The binder covers a patch of a type II toxin-antitoxin system HicA family toxin where an acidic helix and neighbouring loops offer carboxylates, exposed backbone and a few hydrophobic side chains. The binder is a nanobody, and both chains are numbered sequentially, without an antibody numbering scheme.

Target sequence: MSVNPLKNVSLKECRRFLLKVGCQNKRTTGGHEHWTRSDLLRPITIQTHIDPVPERIMKQIIKALEIDRDEFLEIMKSL

Starting nanobody: QVQLQESGGGLVQPGGSLRLSCAASGTDSRLYNVGWYRQAPGKERELVASISSKGRTRYAESVEGRFTISRDNVKNTLYLQMNSLKPEDTAMYYCRDFTWNSWGQGTQVTVSS

Computed backbone of the complex, before any changes:
């Protein structure tokens, strides 16, 4: 992988990605958005005031969704 | 995108068994993170079982020990083996690809004497 697809993901792009993979924004409290999907063990949380989304957080998101970086890149290209 | 088609539903007596299949097709027919849902009349659609691309499985408490989810990555087909069926398992069963958020059309399972 010559490009790091988890760097410089904007907050807008991250929300679009979460919607694309079937997550729902359940609620937003205290500057945090909580996104759910029935197969997830716990909600995905992103901060509404941090843009772009830190690479560390993107790593946590794709780990929670049980997808790898190549799968993430394919989905992002479809947006 | 991916298209999903379920099969294997039908009418079966309590204690019986059925095997559901979900075939993936289309331009990207690979199975990623997938699962089975069911919806009984008047109820919301609920997750029955899921299996990740790495093989991690999860089951609803009501079906654990009786149902087994599996996948064939060569045929891009998801299966649900349903044993010891009960009347409360009666529902429309749907497969879902979580990665692409795609749903099948559903296959009816009816458990009745």

Every structure and outcome here is computed rather than measured.

At the start, the nanobody's CDR1 faces the target's Glu71 and Glu74 and hydrogen-bonds to the backbone of Leu65 and Glu66. CDR2 meets the target's Glu66, Leu40 and Leu41, while framework Tyr37 bonds to the target's Ser38. CDR3 spreads over the target's Arg37, Asp39, Ile75 and nearby residues. Each candidate makes replacements in the running best, initially this starting nanobody, and is compared with it.

Q: What happens with R30Y in CDR1 and N101H in CDR3?

A: The candidate comes out behind in the prediction. Arg30 had formed a salt bridge with the target's Glu74, which tyrosine cannot do, and Asn101 had rested against the target's Gly22. No reliable pose emerges, so the new contacts are unknown.

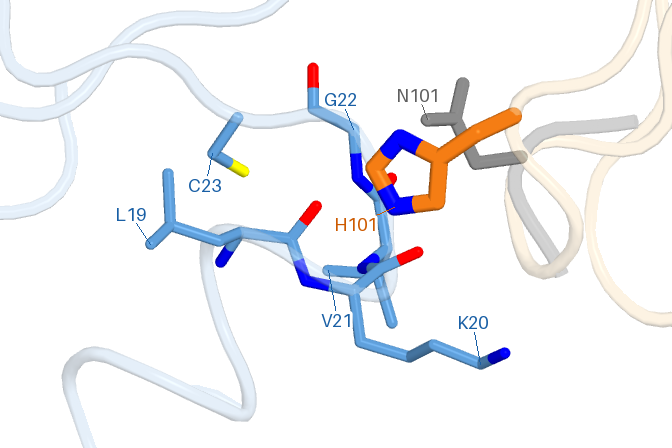
N101H, overlaid on the earlier design's pose near target Lys20, Val21 and Gly22, with the old side chain gray, the new one orange and target residues blue. The close-ups each come from a single predicted structure, whose polar contacts are dashed; the text counts only contacts that most of the models share.

Q: How does Y32S in CDR1 fare alongside T57I in CDR2?

A: Predicted affinity is much higher, and this becomes the running best. Tyr32 had packed against the target's Glu71, which serine only grazes. Position 57 has no stable contact either way. The binder's Lys54, Thr99 and Trp100 gain packing on the target's Glu66, Ile67 and Glu71 respectively, although Ser52 and Asn101 lose some. Removing the ring may let the loops settle differently, but Ile57 could contribute indirectly.

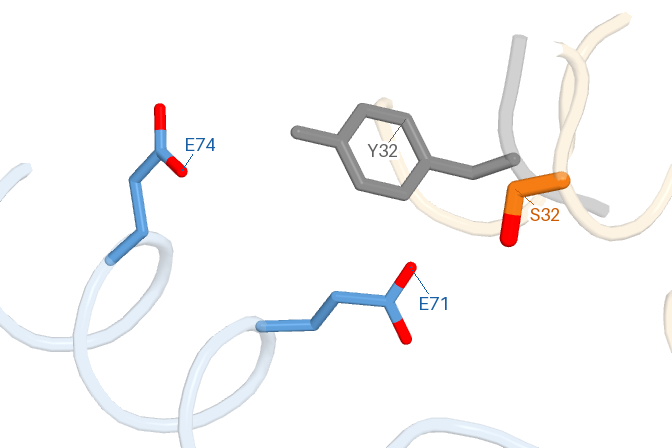
Y32S beside the target's Glu71 and Glu74.

Q: What about R58N in CDR2 with W100L in CDR3?

A: The pair is predicted to weaken binding greatly and yields no dependable pose. Arg58 had bonded to the backbone of the target's Ser38 and Leu40 and lain against Leu41. Trp100 had covered the target's Glu71, Glu74 and Ile75. Both replacements are smaller, so lost reach and surface are plausible causes.

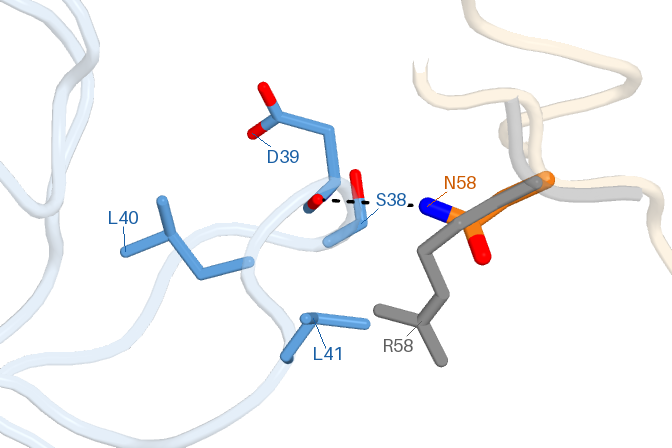
R58N beside the target's Ser38, Asp39, Leu40 and Leu41.

Q: Suppose CDR1 takes N33I and CDR2 takes S52T?

A: This candidate underperforms badly in silico, and its placement is uncertain. Asn33 had hydrogen-bonded to the backbone of the target's Leu65 and Glu66, and Ser52 to Glu66. Isoleucine's side chain cannot make such bonds, while threonine keeps a hydroxyl but adds a branch that might fit poorly.

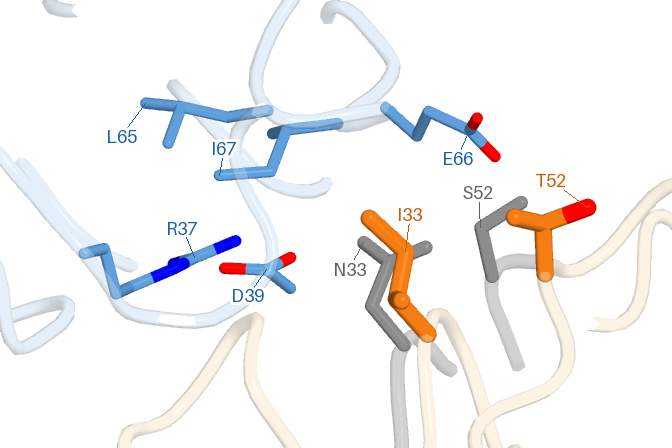
N33I and S52T near the target's Asp39, Leu65 and Glu66.

Q: Where do S50N in CDR2 and T99M in CDR3 lead?

A: Predicted affinity is far lower. Ser50 had brushed the target's Asp39, and asparagine finds no lasting partner. Position 99 moves its packing from the target's Ile67 to Ile75. The binder's Arg30 regains its salt bridge, but Ser53, Lys54 and Arg58 lose contacts with the target's Glu66 and Leu40. Perhaps the longer methionine shifts the nanobody at CDR2's expense.

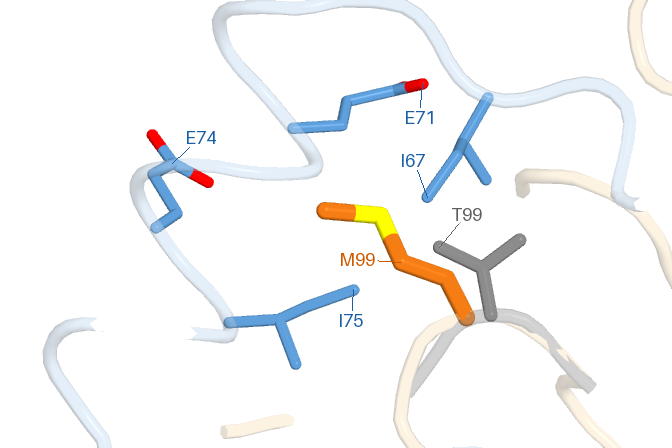
T99M among the target's Ile67, Glu71, Glu74 and Ile75.

Q: What follows from K54R in CDR2 and N101T in CDR3?

A: The candidate comes out behind in the prediction. Arg54 keeps lysine's packing and main-chain bond to the target's Glu66. Asn101 had bonded to the backbone of the target's Lys20 and packed on Val21, whereas threonine merely skims that stretch. The missing amide is the likelier cause.

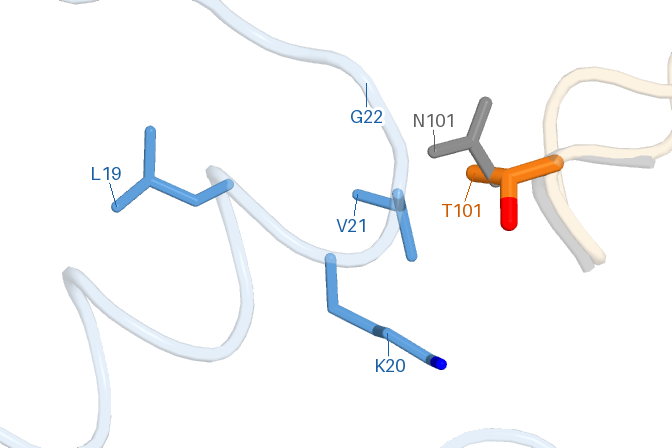
N101T beside the target's Lys20, Val21 and Gly22.

Q: How does CDR1 respond to S32F and N33H?

A: The pair is predicted to be tolerated, about level with the running best, which stays. Phe32 lacks even serine's light touch on the target's Glu71. His33 trades asparagine's bonds to the target backbone for a bond to Asp39 and packing on Glu66. The binder's Ser53 rearranges its bonds to that glutamate, and Arg56 loses its salt bridge there. Gains and losses seem to cancel.

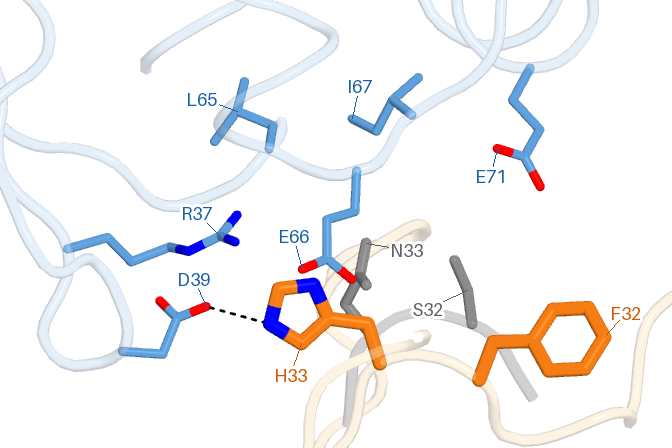
N33H and S32F near the target's Asp39, Leu65, Glu66 and Glu71.

Q: And S53T in CDR2 with W100T in CDR3?

A: These replacements are predicted to be very damaging, leaving no trustworthy pose. Ser53 had bonded to the backbone of the target's Glu66. Threonine might preserve that bond, but at position 100 it can hardly match tryptophan's coverage of the target's Glu71, Glu74 and Ile75. Suspicion falls on the lost ring, though it is not tested alone.

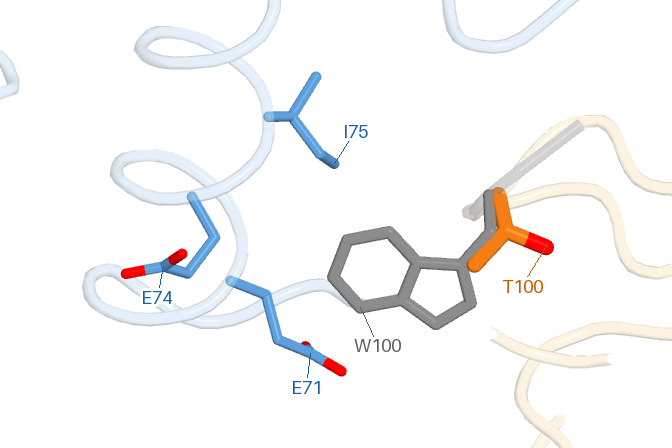
W100T against the target's Glu71, Glu74 and Ile75.

Q: What do D28H in CDR1 and S53R in CDR2 do?

A: They are predicted to strengthen binding, and both enter the running best. Asp28 had put a negative charge near the target's Glu74, and histidine offers a hydrogen bond instead. Arg53 keeps serine's bond to the target's Glu66 backbone, adds one through its own main chain, and forms a salt bridge with Glu71. Both changes plausibly suit this acidic surface, even though the binder's Asn33 loses its bond to Glu66.

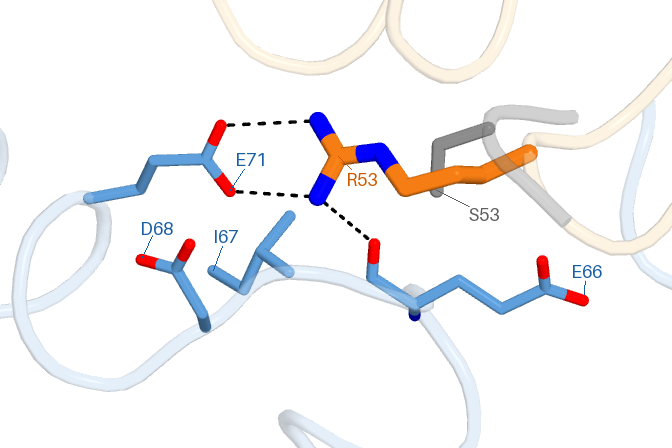
S53R near the target's Glu66, Asp68 and Glu71.

Q: What comes of R30N in CDR1 with S52H in CDR2?

A: The candidate outperforms the running best in silico and replaces it. Arg30 had only grazed the target's Asp68, and asparagine makes no regular contact. Ser52 had bonded to the target's Glu66, whereas histidine bonds to Asp39 and packs against both acids. The binder's Leu47 and Arg58 also make new contacts with that aspartate, and Asn33 switches from the target's Leu65 backbone to Glu66's. The ring bridging both loops is the more evident explanation.

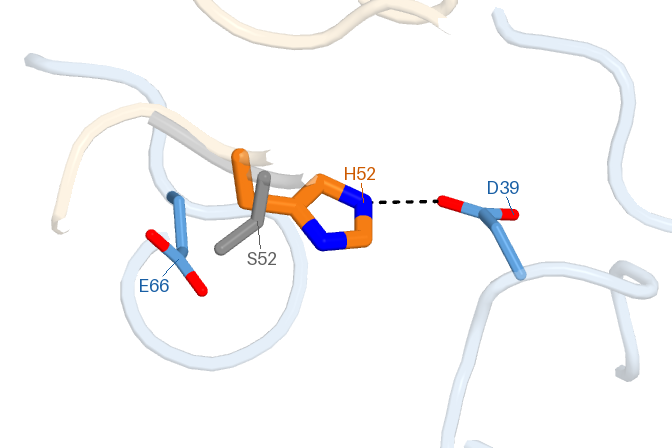
S52H with the target's Asp39 and Glu66.

Q: What if R56V in CDR2 accompanies F98I in CDR3?

A: Predicted affinity is lower. Valine gives up Arg56's salt bridge to the target's Glu66 and gains nothing steady. Ile98 still packs on the target's Arg37 and Asp39, as phenylalanine did. The lost charge pair probably matters, although the smaller side chain at 98 may also cost something.

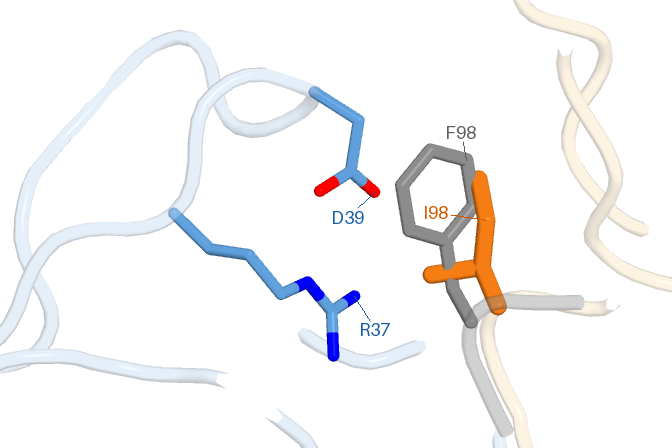
F98I against the target's Arg37 and Asp39.

Q: How do H52Y in CDR2 and R96N in CDR3 compare?

A: They come out far behind in the prediction. Tyr52 still bonds to the target's Asp39, adding its backbone, and packs on Glu66, but no longer packs on Asp39. Asn96 loses arginine's faint contacts with the target's Val21, Gly22 and Arg37. The binder's Arg53 and Lys54 lose their main-chain bonds to the target's Glu66, suggesting that the longer ring may displace CDR2.

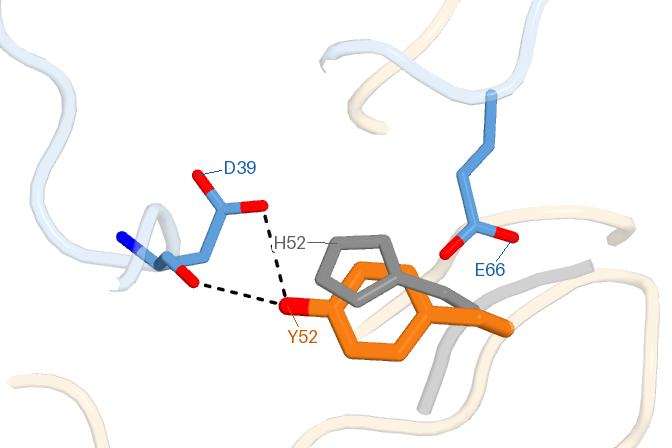
H52Y with the target's Asp39 and Glu66.

Q: What is the effect of R58N in CDR2 with R96Y in CDR3?

A: This combination is predicted to weaken binding. Arg58 had bonded along the target's backbone from Ser38 to Leu40 and packed on Leu41, but asparagine retains only the Asp39 bond. Tyr96, like arginine, stays peripheral. The binder's Tyr37 also loses its bond to the target's Ser38. Arginine's length appears useful for following this loop.

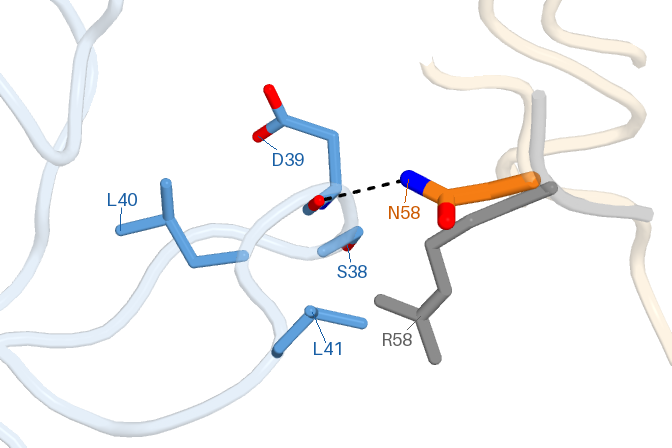
R58N alongside the target's Ser38, Asp39, Leu40 and Leu41.

Q: What if H52S and R53S return both CDR2 positions to serine?

A: The candidate underperforms in silico. Both serines hydrogen-bond to the target's Glu66, but His52's hold on the target's Asp39 and Arg53's salt bridge to Glu71 vanish. The binder's Thr99 also leaves the target's Ile67. Reaching the neighbouring acids seems worth more than concentrating on Glu66.

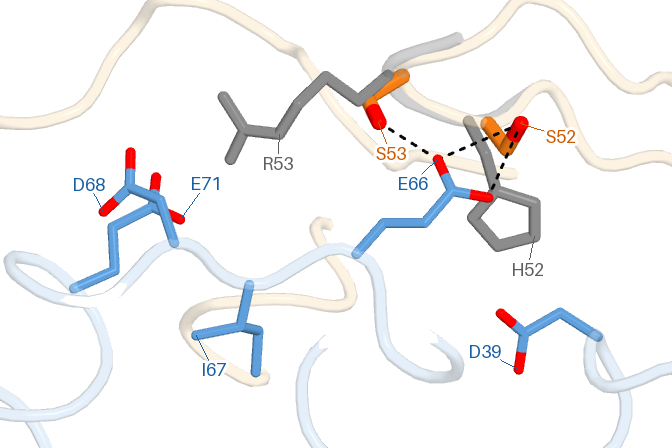
R53S and H52S near the target's Asp39, Glu66 and Glu71.

Q: What about S50R and R56Q, both in CDR2?

A: Predicted affinity is much lower. Where serine just brushed the target's Asp39, Arg50 forms salt bridges with Asp39 and Glu66. However, it and the binder's Arg96 now lie near the target's positive Arg37. Gln56 loses arginine's salt bridge to the target's Glu66, and His52 its bond to Asp39. Repulsion and disrupted contacts may outweigh the new charge pairs.

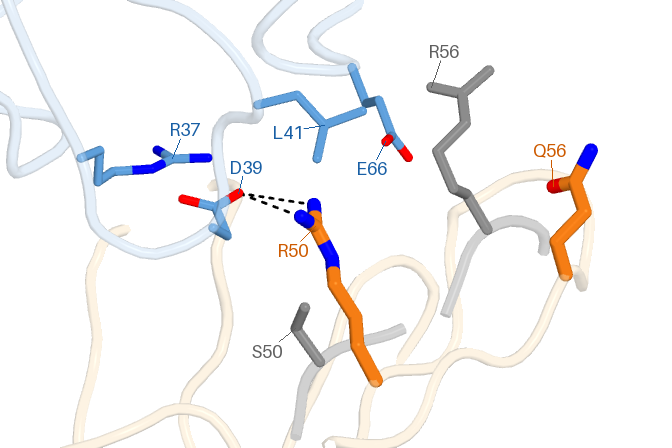
S50R and R56Q near the target's Arg37, Asp39 and Glu66.

Q: How does CDR3 take F98G and T99D?

A: The pair is predicted to be severely damaging, and no convincing pose is found. Phe98 had packed on the target's Arg37 and Asp39, and Thr99 on Ile67 and Glu71. Glycine removes the packing surface and may loosen the loop, while aspartate would bring a negative charge toward the target's Glu71.

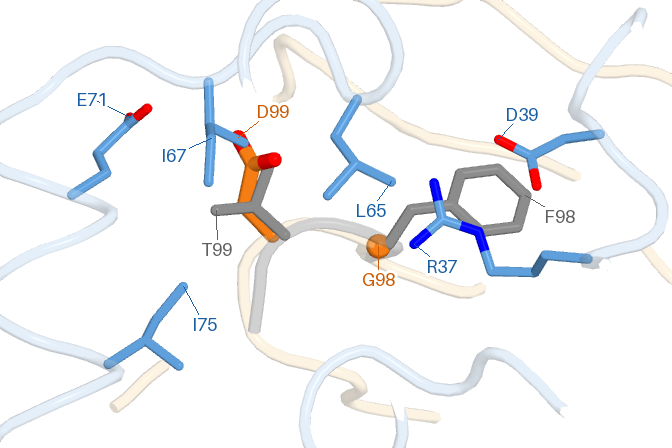
F98G and T99D, overlaid on the earlier design's pose near the target's Arg37, Asp39, Ile67 and Glu71.

Q: What results from R96Y and N101K in CDR3?

A: The candidate comes out behind in the prediction. Tyr96 loses arginine's glancing contacts. Lys101 moves asparagine's backbone bond from the target's Lys20 to Leu19 and extends its packing across Lys20, Val21 and Gly22. These contacts do not explain the decline.

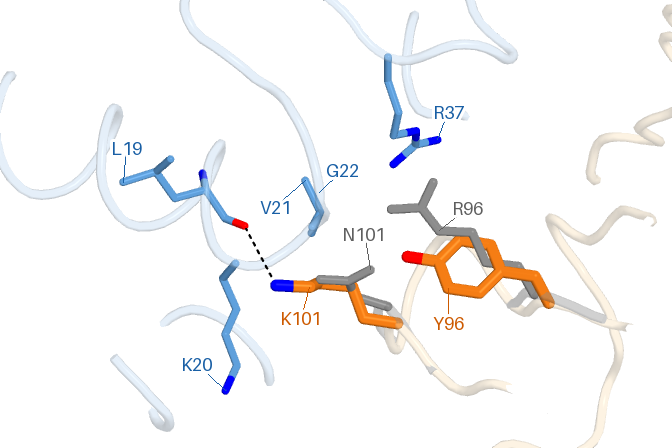
N101K and R96Y near the target's Leu19, Lys20, Val21 and Arg37.

The best design overall carries D28H, R30N, Y32S, S52H, S53R and T57I. It comes out far ahead of the start in the prediction, with a confidently modelled interface.

Final nanobody: QVQLQESGGGLVQPGGSLRLSCAASGTHSNLSNVGWYRQAPGKERELVASIHRKGRIRYAESVEGRFTISRDNVKNTLYLQMNSLKPEDTAMYYCRDFTWNSWGQGTQVTVSS

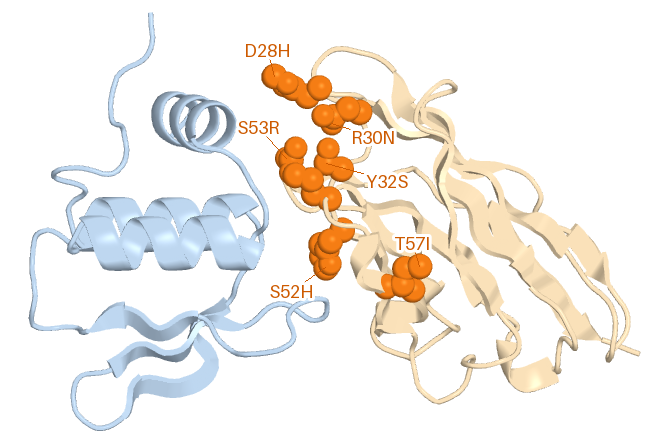
The whole final complex, with the target pale blue, the binder pale orange and side chains that differ from the start as orange spheres.

Because replacements come in pairs, the lessons for single positions remain inferences. The predictions favor a CDR2 that engages several target acids: histidine at 52 spanning Asp39 and Glu66, arginine at 53 reaching Glu71, and arginine at 56 pairing with Glu66. They also favor a long arginine at 58 along the target's Ser38 to Leu41 backbone.

In CDR1, they favor histidine at 28 facing the target's Glu74, a hydrogen-bonding side chain at 33, and serine at 32, although phenylalanine there is tolerated alongside His33. In CDR3, they favor keeping Phe98 against the target's Arg37 and Asp39, compact Thr99 against Ile67, broad Trp100 over the helix at Ile75, and Asn101 at the Lys20 backbone.

They disfavor shrinking the CDR3 aromatics, enlarging position 50, replacing Arg96 despite its light contacts, and placing negative charge near the target's Glu71 or Glu74. Positive charge is predicted to suit this surface where it reaches an acid without approaching the target's Arg37 or disturbing neighbouring bonds.